Client: My target is a lasso peptide biosynthesis chaperone of the PqqD family, from Paenibacillaceae: MTKQTIVLEDTVCQGKGNLVSSMDGEKVLMNIGNGKYYNLGEIGGRIWDLIEAPTPVSQLIDGLMEEYEVKRSTCEEHVFNFLQTMLTERLLEVQSTVNL

The starting binder is a nanobody, numbered sequentially along its chain: QVQLQESGGGLVQAGGSLRLSCAASGSTSSIEVTGWYRQAPGKEREFVAGILRSGILLYADSVKGRFTISRDNAKNTVYLQMNSLKPEDTAVYYCAVALLTPYPYSINDPDSYDYWGQGTQVTVSS

Structure prediction before any mutation:
Amino acid sequence: MTKQTIVLEDTVCQGKGNLVSSMDGEKVLMNIGNGKYYNLGEIGGRIWDLIEAPTPVSQLIDGLMEEYEVKRSTCEEHVFNFLQTMLTERLLEVQSTVNL
Amino acid sequence: QVQLQESGGGLVQAGGSLRLSCAASGSTSSIEVTGWYRQAPGKEREFVAGILRSGILLYADSVKGRFTISRDNAKNTVYLQMNSLKPEDTAVYYCAVALLTPYPYSINDPDSYDYWGQGTQVTVSS
Repeated sequence: MTKQTIVLEDTVCQGKGNLVSSMDGEKVLMNIGNGKYYNLGEIGGRIWDLIEAPTPVSQLIDGLMEEYEVKRSTCEEHVFNFLQTMLTERLLEVQSTVNL
Repeated sequence: QVQLQESGGGLVQAGGSLRLSCAASGSTSSIEVTGWYRQAPGKEREFVAGILRSGILLYADSVKGRFTISRDNAKNTVYLQMNSLKPEDTAVYYCAVALLTPYPYSINDPDSYDYWGQGTQVTVSS
């Protein structure tokens, strides 16, 4: 319950209970539980698609770097910030590598 | 850095139509979403409709099929066409914009919006 920081070794997956709409590369989620609409943007929408199944964060970053021309450090920063906000909004499932 | 000017409110009979306008000025190239909210007396401000930079349109369930949001980028103006108006649509209508904001952000949370218009009254008589 108290996972607060996502790290490279974590495995992430789409949170349940969201309806998805896409247009022109942007993706919007409607969370059925809280009634909020979230704009994920273009890259965030792609992240969402890549984590339909449980995916290690490191693998997610590798996949994005194949699609976008960015430095790895920049990609990691953006991915961690995005995933952290998703976790805070309860839109993300996280499996920690730590034995709990 | 963004000013919003609403217009088009007024008094109308139930079943009638109004078109609201929200003209934006200032640093408008940074606008990520424009939303319409409304507030009836004694109620909290509620989301009505929104238009994203991409052109995605969003509507509250209570207005779907009756209201249409649209945008004229040349005029930096967003419109809310309100048809089949009901007395329960009576409220002060506000436009609001969110600028450059980290993804993800909530479109129907008033806290996501940086600048608000002064509001325009819509009154629907029965």

Where does it sit?

Consultant: Its CDR2 and CDR3 loops cover target strands around Met23, Val28 and Tyr37 to Asn39, reaching a helix at Phe82. All structures and binding outcomes here are computed predictions, not measurements.

Client: With Pro104→Tyr and Tyr105→Phe in CDR3, is the predicted complex more or less stable?

Consultant: Much less stable, and the model cannot place the binder reliably. Pro104 originally nestles against the target's Leu40, Phe82, Thr85 and Met86, while Tyr105 hydrogen-bonds to target Asn39. Crowding at 104 or the missing hydroxyl at 105 could be responsible.

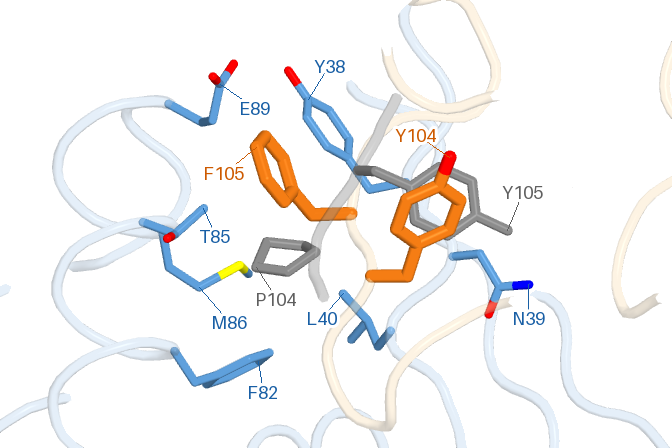
Pro104→Tyr and Tyr105→Phe near target Asn39, Leu40 and Phe82, with old side chains gray, new ones orange and target residues blue. These views use one predicted model apiece and draw its polar contacts as dashes; the discussion ignores those that don't recur across predictions.

Client: Which way does Ile56→Asn in CDR2 move predicted binding?

Consultant: Downward. Isoleucine lies against the target's Met23, Glu26 and Val28; asparagine keeps only Met23. A polar amide probably suits this greasy patch poorly, and a new hydrogen bond from binder Tyr103 to target Asn81 does not compensate.

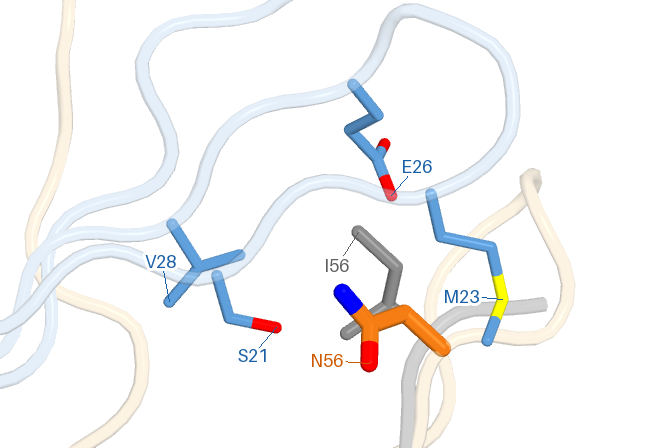
Ile56→Asn beside target Met23, Glu26 and Val28.

Client: Could Pro104→Thr with Ser106→Asp tighten the modelled hold?

Consultant: No, it is far looser, with no dependable placement. Ser106 normally touches target Tyr38 and hydrogen-bonds to the Tyr37 backbone. Putting charge there or losing proline's rigid ring might each disrupt the loop.

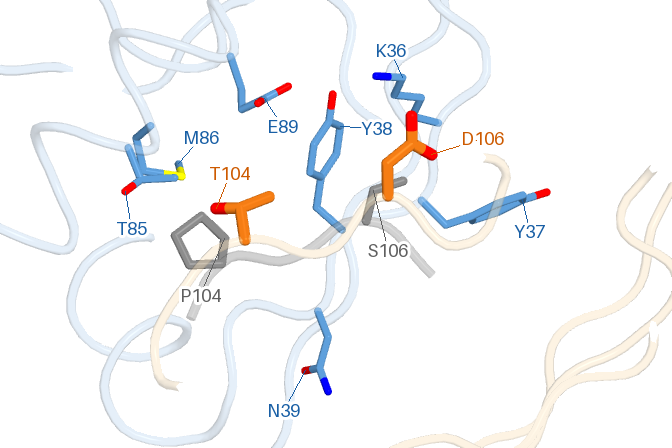
Pro104→Thr and Ser106→Asp, laid onto the earlier pose, near target Tyr37, Tyr38 and Met86.

Client: Does Ile56→Leu with Leu58→Val gain or lose predicted affinity?

Consultant: It gains, and becomes the current lead. Leu56 keeps the target's Met23 and Val28, trading Glu26 for Ser21 and Ser22. The smaller Val58 still rests on target Tyr37. CDR2 may fit more snugly, though neither change can be credited alone.

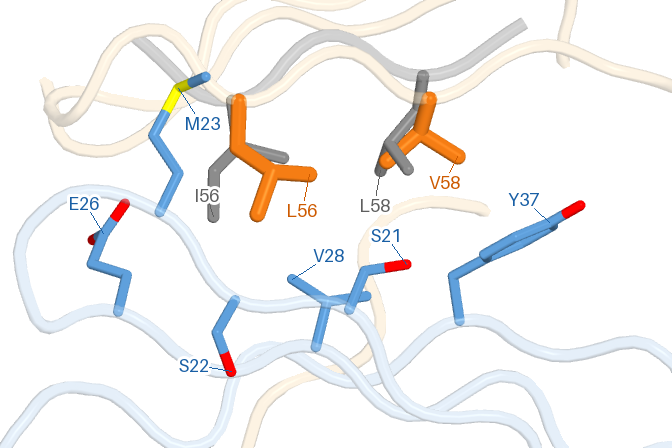
Ile56→Leu and Leu58→Val against target Met23, Val28 and Tyr37.

Client: How does Tyr105→Lys affect the predicted stability of that complex?

Consultant: It is less stable. Lysine preserves the backbone pairing with target Asn39 but loses tyrosine's packing and additional hydrogen bond there. That suggests the side chain itself matters.

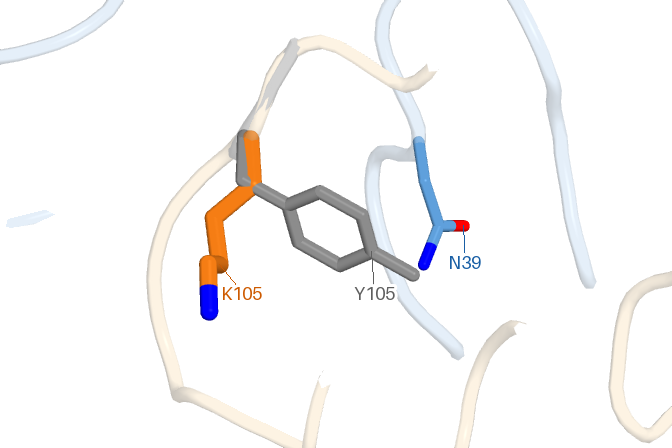
Tyr105→Lys beside target Asn39.

Client: In what direction do Arg53→Met and Tyr103→Leu take computed binding?

Consultant: Sharply downward. Either residue at CDR2 position 53 only grazes target Glu26. Leu103 keeps tyrosine's contacts with target Asn39, Leu40 and Phe82, losing Gly41. So small a difference leaves the drop unexplained, although removing positive charge near Glu26 may contribute.

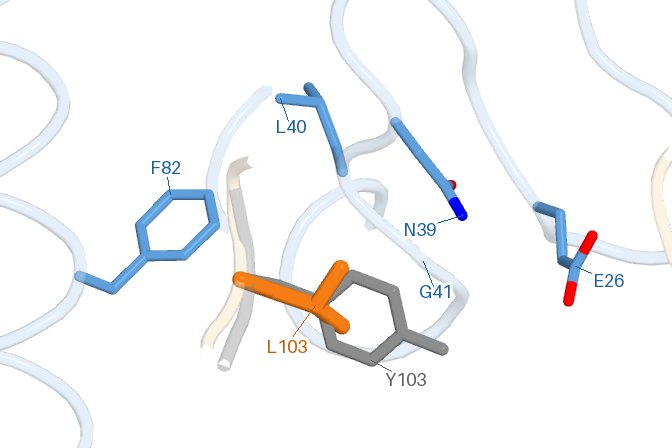
Tyr103→Leu near target Asn39, Leu40, Gly41 and Phe82.

Client: Is Val58→Asp expected to give a tighter grip?

Consultant: No, a much looser one, with no trustworthy arrangement of the complex. Leucine and valine both sit against target Tyr37, so a carboxylate probably pays heavily for shedding water beside that ring.

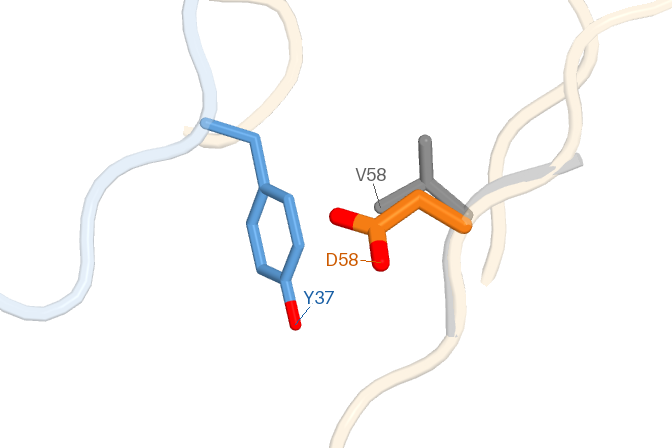
Val58→Asp, laid onto the earlier pose, beside target Tyr37.

Client: Do Glu32→Ser in CDR1 and Leu56→Ile raise or lower predicted affinity?

Consultant: They raise it, and this becomes the current lead. Glu32 sits near the target's Glu26, negative against negative; serine removes that repulsion and hydrogen-bonds to target Asn39. Ile56 touches the same residues as leucine. Charge relief is a plausible explanation, but this round does not isolate it.

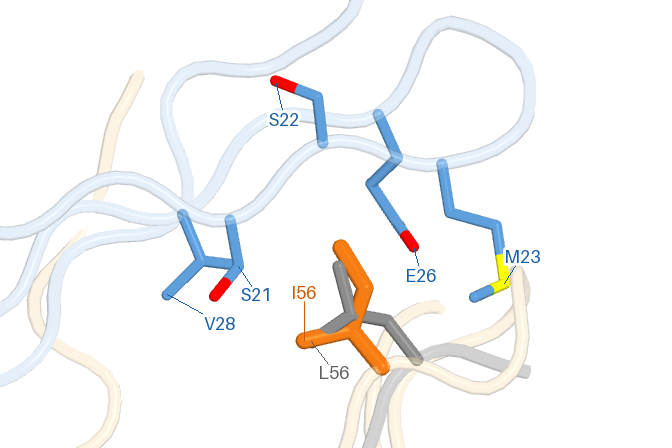
Leu56→Ile against target Ser21, Ser22, Met23 and Val28.

Client: Would Ser54→Tyr with Tyr105→Val make the modelled complex more or less stable?

Consultant: Less stable. In CDR2, Tyr54 keeps a backbone hydrogen bond to target Glu26 but loses serine's side-chain bond, and shifts from target Met23 to Asp24. Val105 retains only the backbone pairing with target Asn39, and binder Ser32 also lets go of Asn39. Either change could be costly.

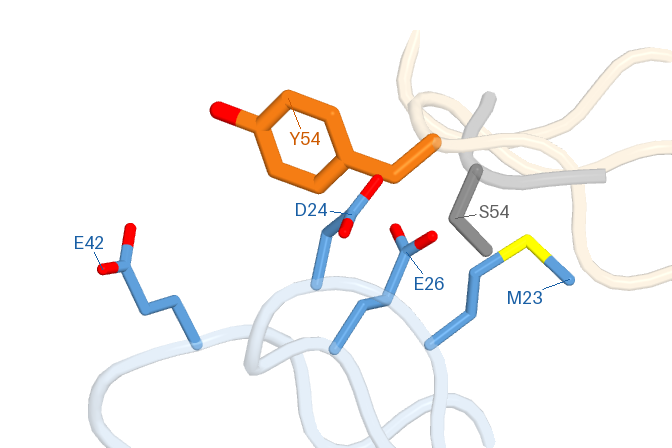
Ser54→Tyr near target Met23, Asp24 and Glu26.

Client: Where do Ser32→Asp and Tyr103→Arg send predicted binding?

Consultant: Steeply downward. Asp32 still bonds to target Asn39 but restores negative charge near target Glu26. In the current lead, Tyr103 hydrogen-bonds to the target's Glu77 and leans on His78 and Asn81; arginine gives these up and merely brushes Asn39 to Gly41. Both effects may contribute.

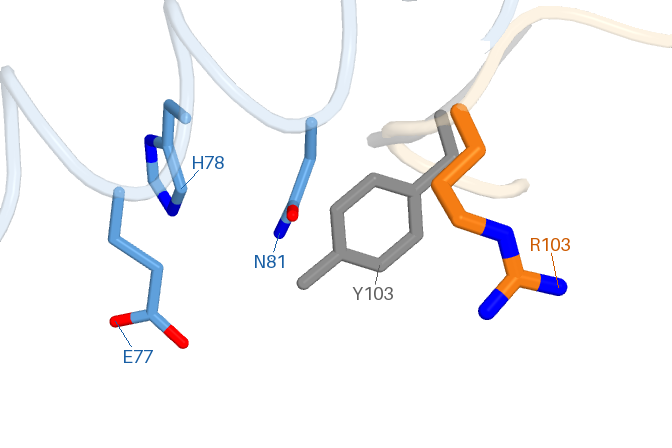
Tyr103→Arg near target Glu77, His78 and Asn81.

Client: Could Ser32→Tyr with Pro102→Thr strengthen the computed hold?

Consultant: No, it is much weaker. Ser32's bond to target Asn39 and Pro102's contact with target His78 both disappear, and neither replacement finds a lasting partner. Binder Tyr103 also moves away from target Glu77, hinting that CDR3 rearranges.

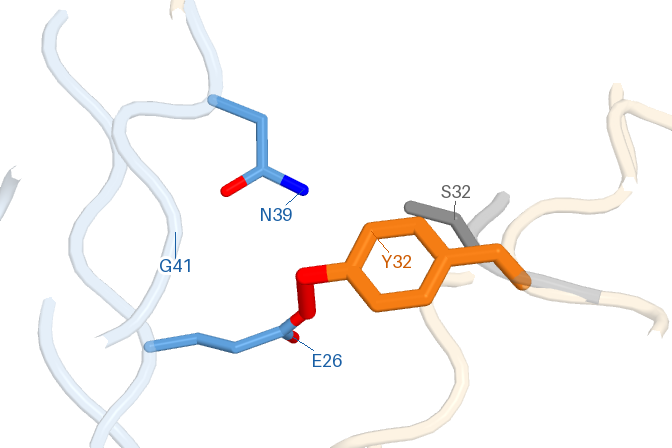
Ser32→Tyr near target Glu26, Asn39 and Gly41.

Client: Does Tyr59→Ser with Tyr105→Arg gain or lose expected affinity?

Consultant: It loses a great deal. Position 59, in CDR2, bonds to target Tyr37 through its backbone, which serine preserves. Arg105, like lysine earlier, keeps only the backbone pairing with target Asn39. That probably explains some of the loss, though Ser59 may add to it.

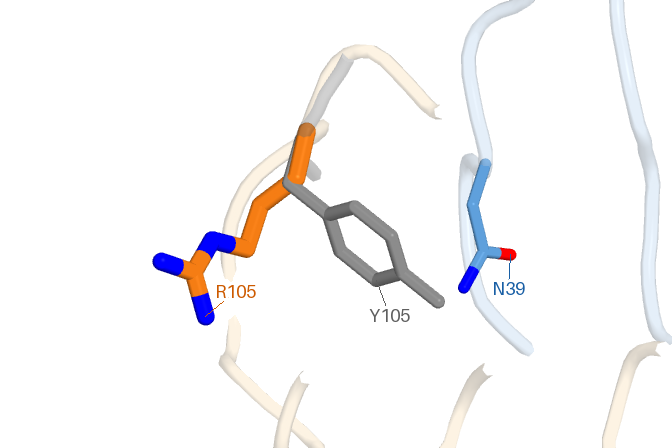
Tyr105→Arg beside target Asn39.

Client: With Thr101→Ser in CDR3, is the predicted complex more or less stable?

Consultant: About equally stable, so the current lead stays. Threonine has no consistent target partner and serine only skims target Gly41, so the missing methyl seems to matter little.

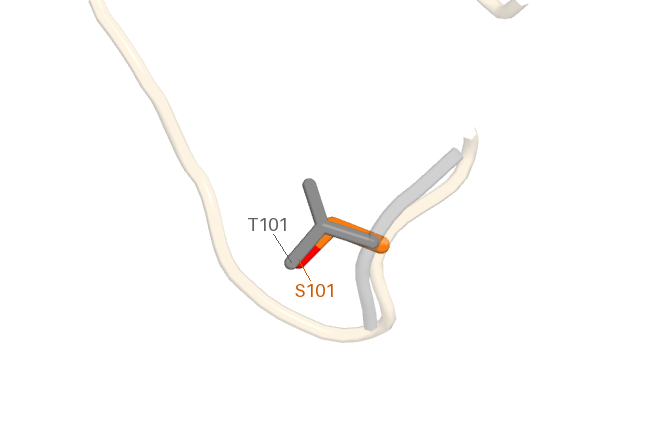
Thr101→Ser, with no target residue close enough to be drawn.

Client: Which way does Ser106→Ile shift modelled binding?

Consultant: Upward, making it the current lead. Serine here touches only target Tyr38; isoleucine also reaches target Lys36, probably covering the ring and lysine's hydrocarbon stem. Binder Asn108 gains a hydrogen bond to the target's Gly35 backbone. The gain comes even though binder Pro102 and Tyr103 release target His78 and Glu77.

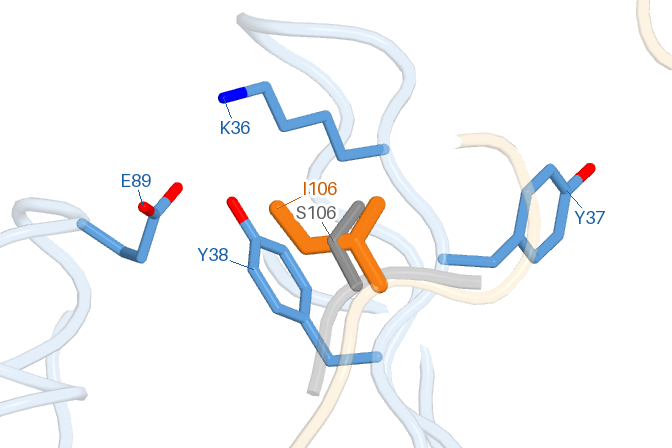
Ser106→Ile among target Lys36, Tyr37 and Tyr38.

Client: Might Tyr103→Arg with Ile106→Ser give a tighter predicted hold?

Consultant: No, a far looser one. Returning to serine surrenders the contact with target Lys36, undoing that improvement. Tyrosine and arginine at 103 both meet the target only lightly here, so contacts do not reveal what arginine adds to the loss.

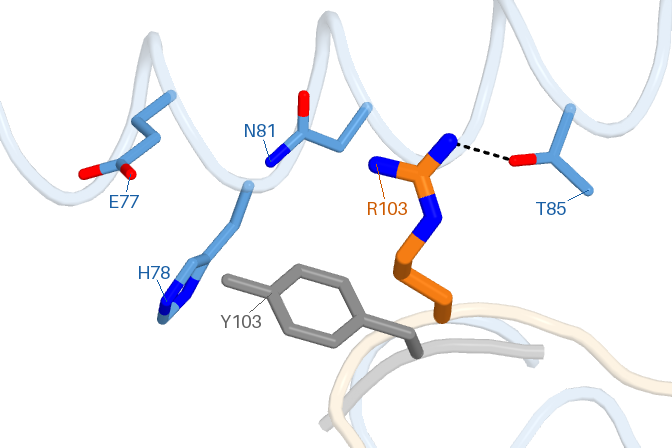
Tyr103→Arg near target Glu77, His78, Asn81 and Thr85.

Client: Does Pro102→Ile with Asn108→Asp gain or lose computed affinity?

Consultant: It loses affinity. Ile102 reaches target His78, which proline no longer does. Asp108 keeps a bond to the target's Tyr37 backbone and rests against that residue, but loses Gly35 and Lys36. Binder Pro104 also slips off target Met86. Aspartate's inability to donate a side-chain hydrogen bond may matter, as may losing proline's stiffness.

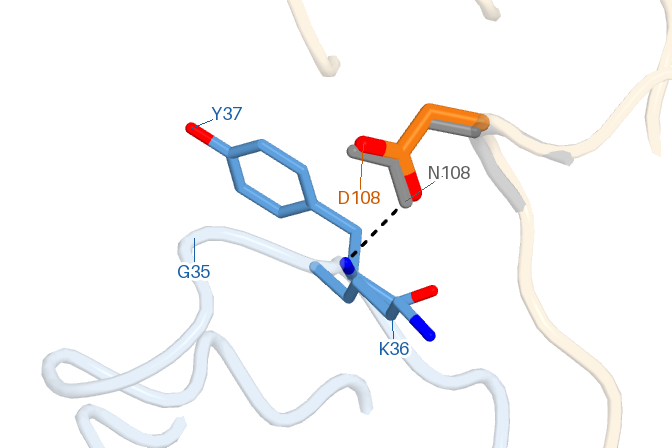
Asn108→Asp beside target Gly35, Lys36 and Tyr37.

Client: Which design comes out best overall?

Consultant: The one carrying Glu32→Ser, Leu58→Val and Ser106→Ile, with position 56 back at isoleucine. It is predicted to bind far better than the start, with a confidently modelled interface: QVQLQESGGGLVQAGGSLRLSCAASGSTSSISVTGWYRQAPGKEREFVAGILRSGILVYADSVKGRFTISRDNAKNTVYLQMNSLKPEDTAVYYCAVALLTPYPYIINDPDSYDYWGQGTQVTVSS

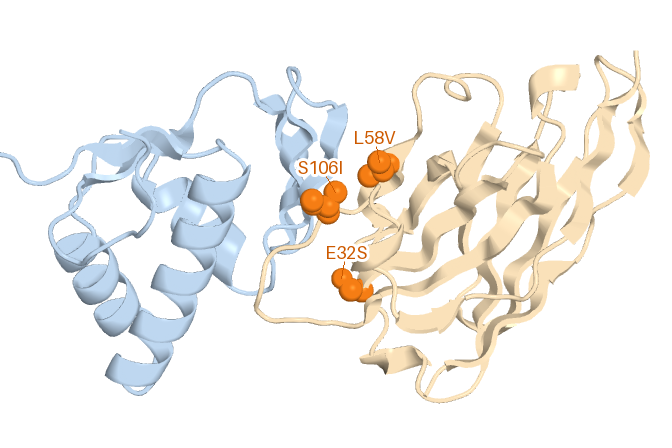
The whole final complex, target pale blue and binder pale orange, with side chains that differ from the start as orange spheres.

Client: So what does this target want from a binder?

Consultant: The predictions favor a CDR3 that pairs with the target strand, binder Tyr105 and Ile107 bonding backbone to backbone with Asn39 and Tyr37. Around that, they favor tyrosine's side chain at 105, a hydrophobic residue at 106 against target Lys36 and Tyr38, and Asn108 bonding to the target backbone. Pro104 fits against the target's Leu40 and Phe82 helix.

In CDR2, they favor aliphatic side chains at 56, over target Met23 and Val28, and at 58, against target Tyr37. Binder Leu52 and the small, polar Ser54 meet target Glu26, and a small neutral residue appears to suit nearby position 32.

The clearest things to avoid are asparagine at 56, aspartate at 58 and lysine at 105. Negative charge near target Glu26 and replacing binder Pro104 or Tyr103 also look unfavorable, though that evidence comes only from paired changes.